User: The target is an HPt domain-containing protein from Roseobacteraceae.

Target sequence: MINSAGDTVVDGNAFREVIEIAHQMQGSSAVSELLRLSAALLEHCAYELARSDTRGQVSRIILISAELERMARDAAVQ

Starting nanobody, numbered sequentially: QVQLQESGGGLVQPGGSLRLSCAASGTTFSKNLMGWYRQAPGKERELVASIFQSGNIRYAESVEGRFTISRDNVKNTLYLQMNSLKPEDTAMYYCRDFTLDSWGQGTQVTVSS

Folding the sequences together gives this model.
Amino acid sequence: MINSAGDTVVDGNAFREVIEIAHQMQGSSAVSELLRLSAALLEHCAYELARSDTRGQVSRIILISAELERMARDAAVQ
Amino acid sequence: QVQLQESGGGLVQPGGSLRLSCAASGTTFSKNLMGWYRQAPGKERELVASIFQSGNIRYAESVEGRFTISRDNVKNTLYLQMNSLKPEDTAMYYCRDFTLDSWGQGTQVTVSS
Repeated sequence: MINSAGDTVVDGNAFREVIEIAHQMQGSSAVSELLRLSAALLEHCAYELARSDTRGQVSRIILISAELERMARDAAVQ
Repeated sequence: QVQLQESGGGLVQPGGSLRLSCAASGTTFSKNLMGWYRQAPGKERELVASIFQSGNIRYAESVEGRFTISRDNVKNTLYLQMNSLKPEDTAMYYCRDFTLDSWGQGTQVTVSS
């Protein structure tokens, strides 16, 4: 099977690009923005899991995403 | 423990509309990930619409532009407005709360002449 680490378009280059973009986010608002980005990524992960498996770990992933959203709102205090 | 009850299914002609409801009791689900699945005879259950705690909404390609998911946080009710119905939309429709991992019992939608 060839979809190993870095060989799939999604798993390899896209992941590294996202990480590099995150490293460039700086300043006082970066924490809130990074938390919101992470929550959005998990939200999409939960959506794809829900589409492919009605018995998966969707609830756990969604609870983590919701907590990240709450942390992002808290970090937005200026 | 949340209890989910679907309603609003029925028989409708092609091109028609139906509005499904999913009432929750025993909890407030205004921040929960909720969605609608359907299962047609001989097919696997399919996620057709979802509304996330963020407010983001996702649809299956097969229903985009025709179905609208929404919720009323005062009534603890999730809705699915289904317009321009096709025979291919014939299925048992289920409401799911992904946060609590709860399912309703389903409501039948039949689109036939």

Advisor: All structures and binding changes here come from computational prediction, not measurement.

User: Do Q53H and T99G together favour binding or disfavour it?

Advisor: They strongly favour it in the prediction, so this becomes the working design. In CDR2, Q53 only grazes the target's I62 and A66, whereas H53 packs against both and hydrogen-bonds to E69. A histidine ring suits a spot where nonpolar side chains adjoin an acid. In CDR3, G99 keeps only a faint touch on target S59, while the binder's N32 gains contacts with S59 and I62. The two mutations share the credit.

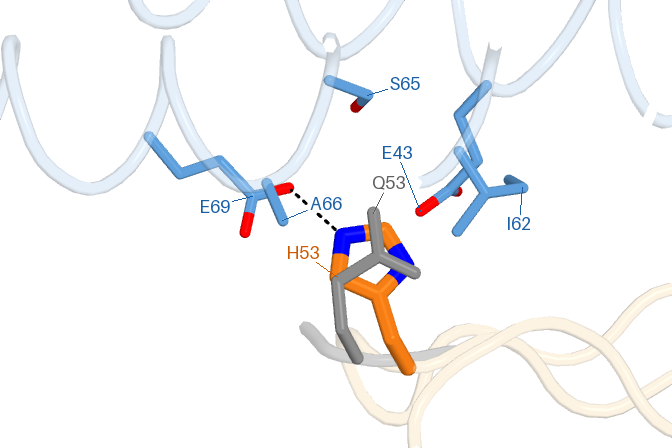
Q53H near target I62, A66 and E69, with the old side chain gray, the new one orange and target residues blue. Each close-up shows one of several predicted models, with close polar atoms joined by dashes; the text goes by what most predictions agree on, which may be fewer bonds.

User: After R58Q and Y59N, does the binder attach better?

Advisor: No, it is predicted to attach much less well. In CDR2, Q58 retains the arginine's hydrogen bond to target H44 and its packing on Y47, and position 59 skims Y47 either way. Elsewhere, the binder's L47 loses target R51 and its N56 stops packing on E43. The mutated residues' own contacts don't explain the drop.

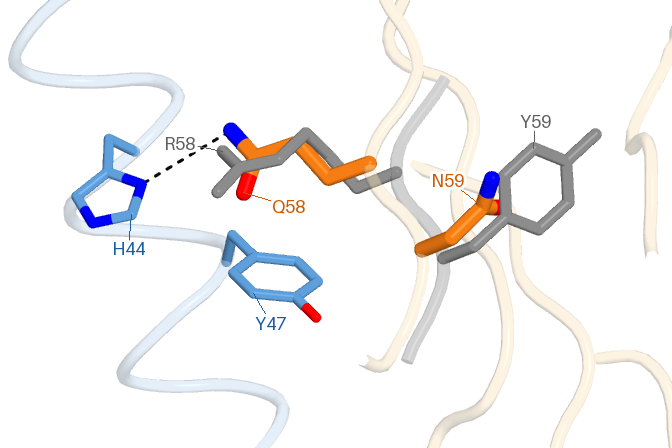
R58Q and Y59N beside target H44 and Y47.

User: How would you rate S50N for binding?

Advisor: Very harmful, most likely. The binder's S50, in CDR2, sits against target Y47, and with asparagine there is no reliable predicted pose. The larger amide may not fit so close to the tyrosine ring.

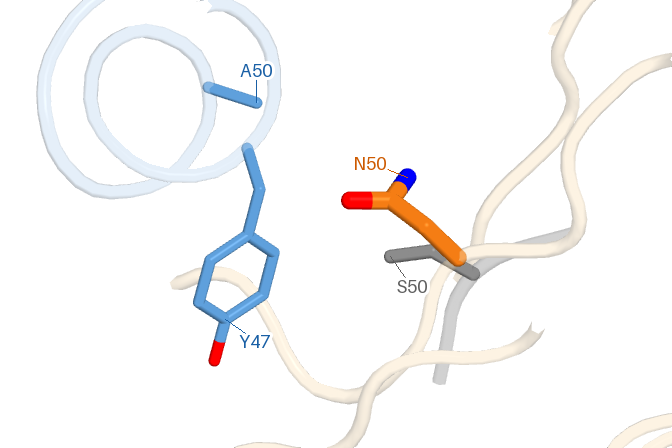
S50N beside target Y47 and A50.

User: Does T28D weaken binding?

Advisor: Yes, predicted binding falls. Neither residue at this CDR1 position makes lasting contact with the target, but the binder's N32 loses target S59 and its S50 loses Y47. The new negative charge may shift the loop, though the cause is unclear.

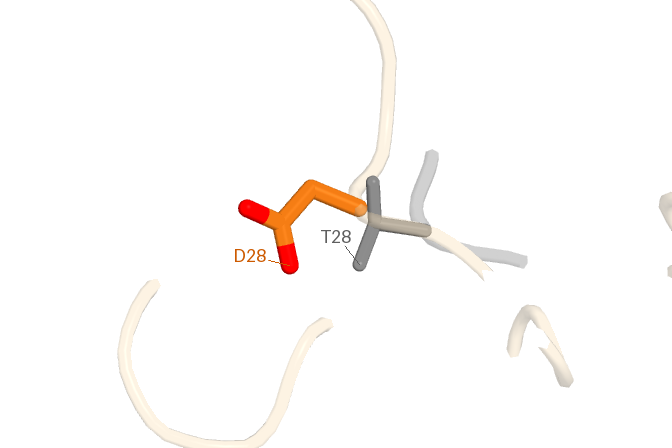
T28D, with no target residue close enough to draw.

User: Do N56G and F98I make the binder bind better?

Advisor: No, it is expected to bind far worse. In the working design, N56 in CDR2 hydrogen-bonds to target E43, and F98 in CDR3 lies against A50 and V58. Removing both the amide and the aromatic ring leaves no convincing pose, and either loss could be responsible.

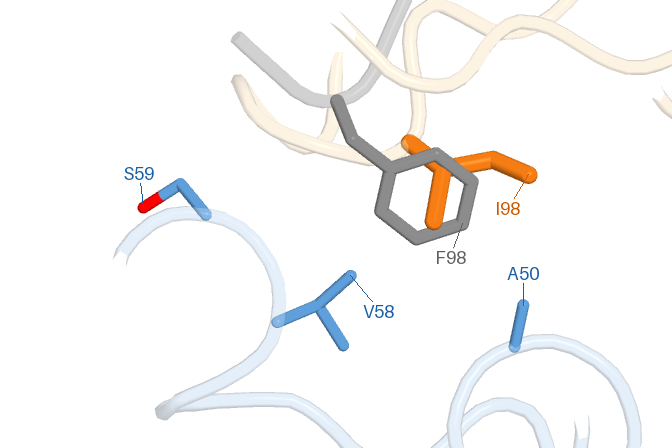
F98I near target A50, V58 and S59.

User: What happens to binding if we go with N32R?

Advisor: It gets much weaker in the model. N32, in CDR1, hydrogen-bonds to the backbone of target S59 and packs on S59 and I62. Arginine merely brushes I62 and L63, while the binder's H53 loses A66 and its S50 loses Y47. A long, charged side chain seems poorly suited to this largely nonpolar stretch of helix.

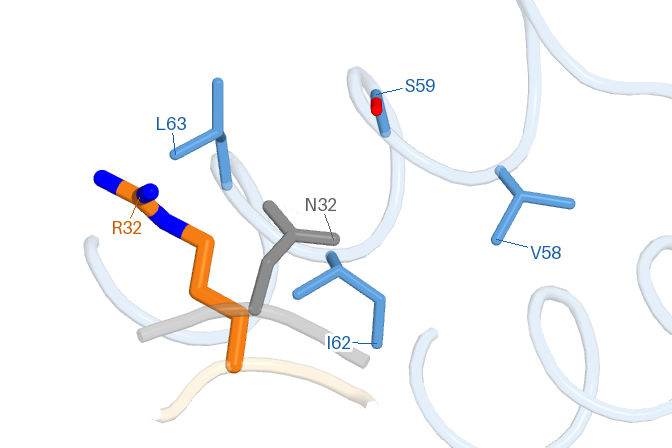
N32R near target S59, I62 and L63.

User: Does F98T favour binding or disfavour it?

Advisor: The prediction strongly disfavours it. Phenylalanine spans target A50 and V58. Threonine keeps V58 and adds a backbone hydrogen bond to S59, but loses A50. The binder's R96 also loses its salt bridge to target D53, and its S50 comes off Y47. The new bond apparently cannot replace the ring's broad nonpolar surface.

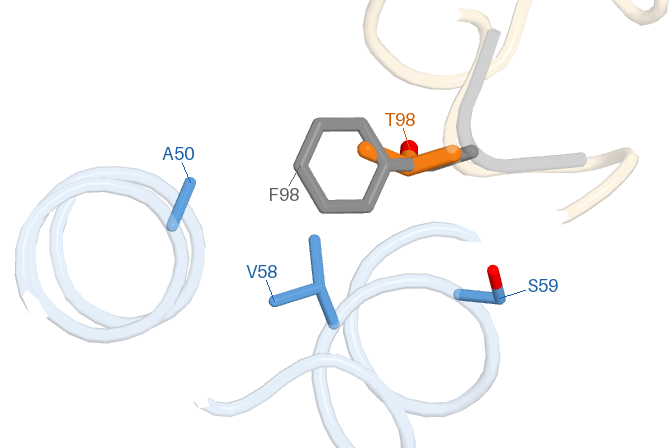
F98T near target A50, V58 and S59.

User: With F52H and H53Y, does the binder attach better than before?

Advisor: No, its predicted attachment is far poorer. F52 in CDR2 rests against target E43, Y47 and I62, with H53 alongside reaching I62, A66 and E69. The variant has no dependable pose. A smaller, more polar ring at 52 may cover that surface badly, but this pair cannot separate the two effects.

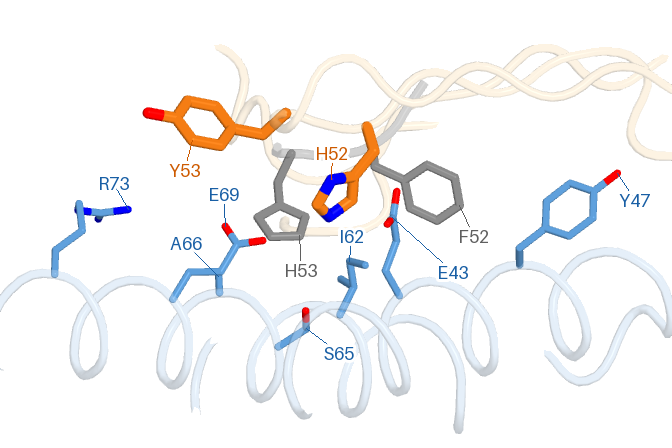
F52H and H53Y near target E43, Y47, I62, A66 and E69.

User: Rate R58S with G99N as a modification to binding.

Advisor: Probably very harmful, with no trustworthy pose in the model. Serine is likely too short to reach target H44 and Y47 as R58 does. Asparagine at 99 adds bulk and restricts the backbone where glycine just touches target S59. Either could matter.

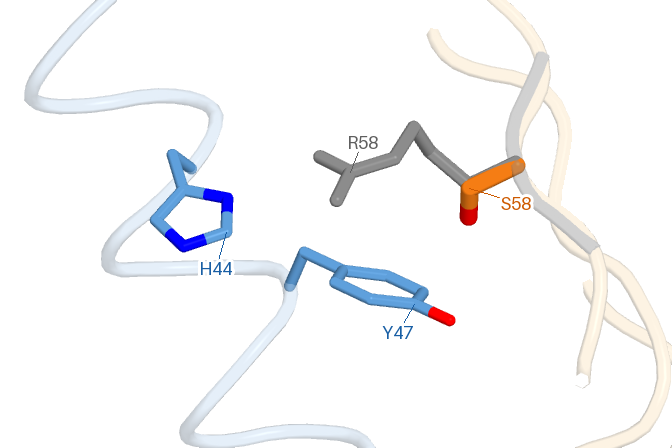
R58S, laid onto the earlier design's pose, beside target H44 and Y47.

User: Does R96E weaken binding?

Advisor: Yes, sharply, according to the prediction. R96 in CDR3 forms a salt bridge with target D53, and the glutamate variant finds no clear pose. Replacing an attractive pair with two negative charges is the likely reason.

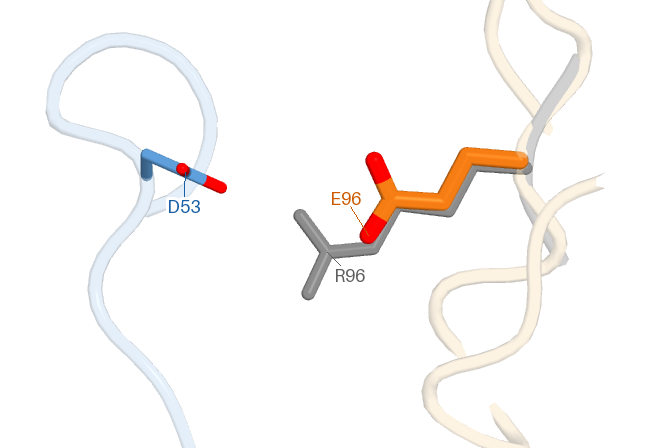
R96E, laid onto the earlier design's pose, beside target D53.

User: Do F52L and H53Q improve binding?

Advisor: No, computed binding is much worse. L52 keeps target E43 and Y47 but loses I62. Q53 gives up histidine's contacts with I62, A66 and E69, making a backbone hydrogen bond to E43 instead, as does the binder's S54. The binder's R58 also loses its bond to target H44. Without the two rings, CDR2 seems to slip away from I62.

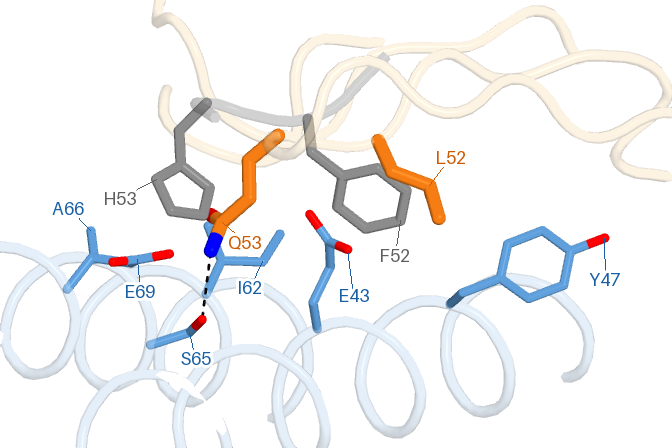
F52L and H53Q near target E43, Y47, I62, A66 and E69.

User: What happens to binding with F98V?

Advisor: It is predicted to get far weaker. Like threonine, valine keeps target V58 and makes a backbone hydrogen bond to S59 but misses A50. The binder's N32 and S50 also lose contacts. Since valine is nonpolar and still fares badly, this position probably needs phenylalanine's size and reach as well as its hydrophobicity.

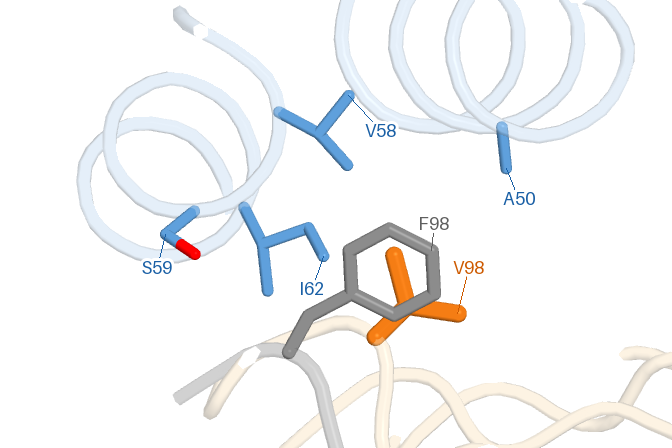
F98V near target A50, V58, S59 and I62.

User: Does L33S favour binding or disfavour it?

Advisor: It favours predicted binding and joins Q53H and T99G in the working design. In CDR1, leucine packs on target V58, whereas serine sits against I62. The binder's H53 gains packing and a hydrogen bond with target S65, and G99 gains a backbone hydrogen bond to S59, although N32 loses S59 and I62. The smaller side chain may let the loops settle more favourably along the helix.

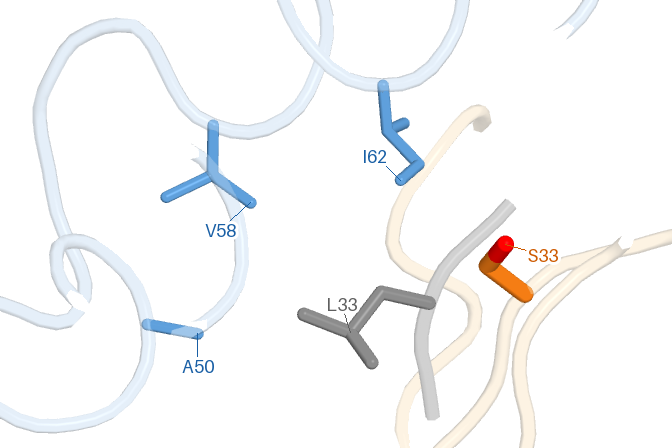
L33S near target A50, V58 and I62.

User: After H53Y alone, does the binder attach better?

Advisor: No, about as before in the model, so H53 stays. Tyrosine keeps the packing on target I62, S65 and A66, extends it to E43 and E69, and hydrogen-bonds to both the side chain and backbone of S65. It loses the hydrogen bond to E69, which may offset those gains. This points toward F52H as the trouble in the earlier pair, although that design still had L33.

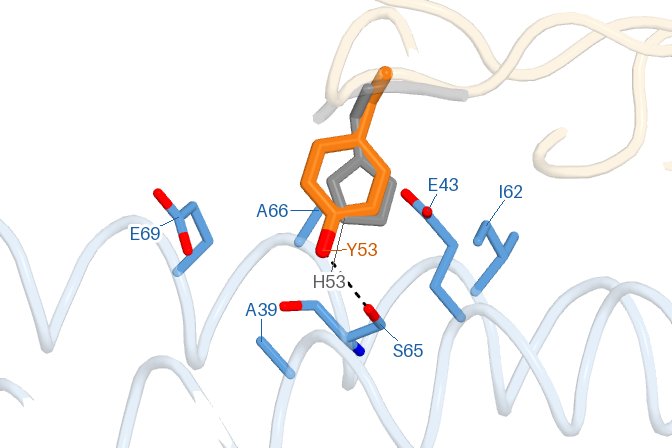
H53Y near target E43, I62, S65, A66 and E69.

User: How do F29I and L100E rate for binding?

Advisor: Neutral, most likely, and the working design is unchanged. Neither position 29 in CDR1 nor 100 in CDR3 holds a stable contact with the target, before or after.

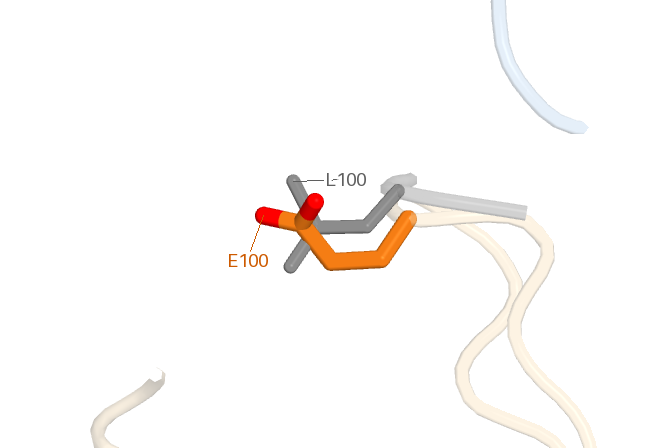
L100E, with no target residue near enough to show.

User: Does L100E by itself weaken binding?

Advisor: No, predicted binding looks unaffected, and it is not carried forward. Glutamate, like leucine, stays clear of the target, which probably explains why the charge is tolerated. It also suggests that F29I had little effect in the pair.

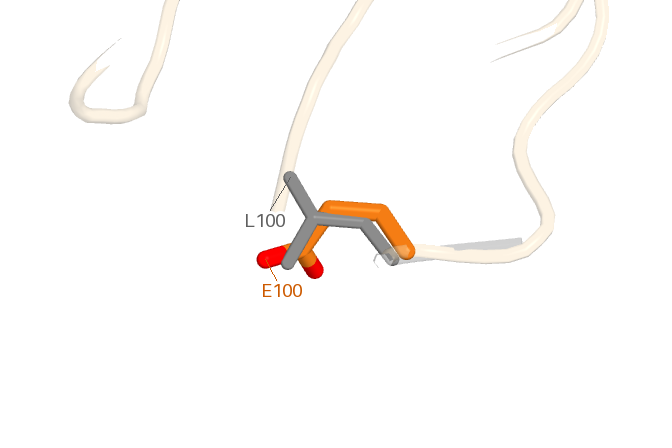
L100E alone, with no target residue close enough to draw.

User: Which design is best overall, and what does this target want?

Advisor: The best carries L33S, Q53H and T99G. It is predicted to bind far better than the start, with moderate confidence in the modelled interface.

Its sequence: QVQLQESGGGLVQPGGSLRLSCAASGTTFSKNSMGWYRQAPGKERELVASIFHSGNIRYAESVEGRFTISRDNVKNTLYLQMNSLKPEDTAMYYCRDFGLDSWGQGTQVTVSS

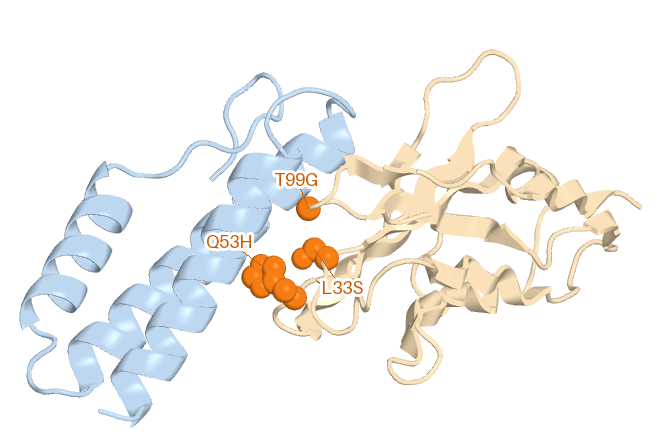
The final complex, with the target pale blue, the binder pale orange and side chains that differ from the start as orange spheres.

The predictions favour aromatic side chains against the target's helices: phenylalanine at 98 across A50 and V58, phenylalanine at 52 over E43, Y47 and I62, and histidine or tyrosine at 53 by I62, S65 and A66. They favour serine at binder positions 33 and 50, and arginine at 96 near target D53 and T54. Glycine at 99 and arginine at 58 also belong to the best design, though neither is tested alone. The binder's S54 bonds to target E43, and its framework residues Y37, L47 and W103 add contacts from Y47 to T54, all untested by mutation.

The predictions argue against shrinking F98, enlarging S50, or placing arginine at 32 or an acid at 96 or 28. Every pair that replaces F52, N56 or R58 also fares badly, so those are safest kept.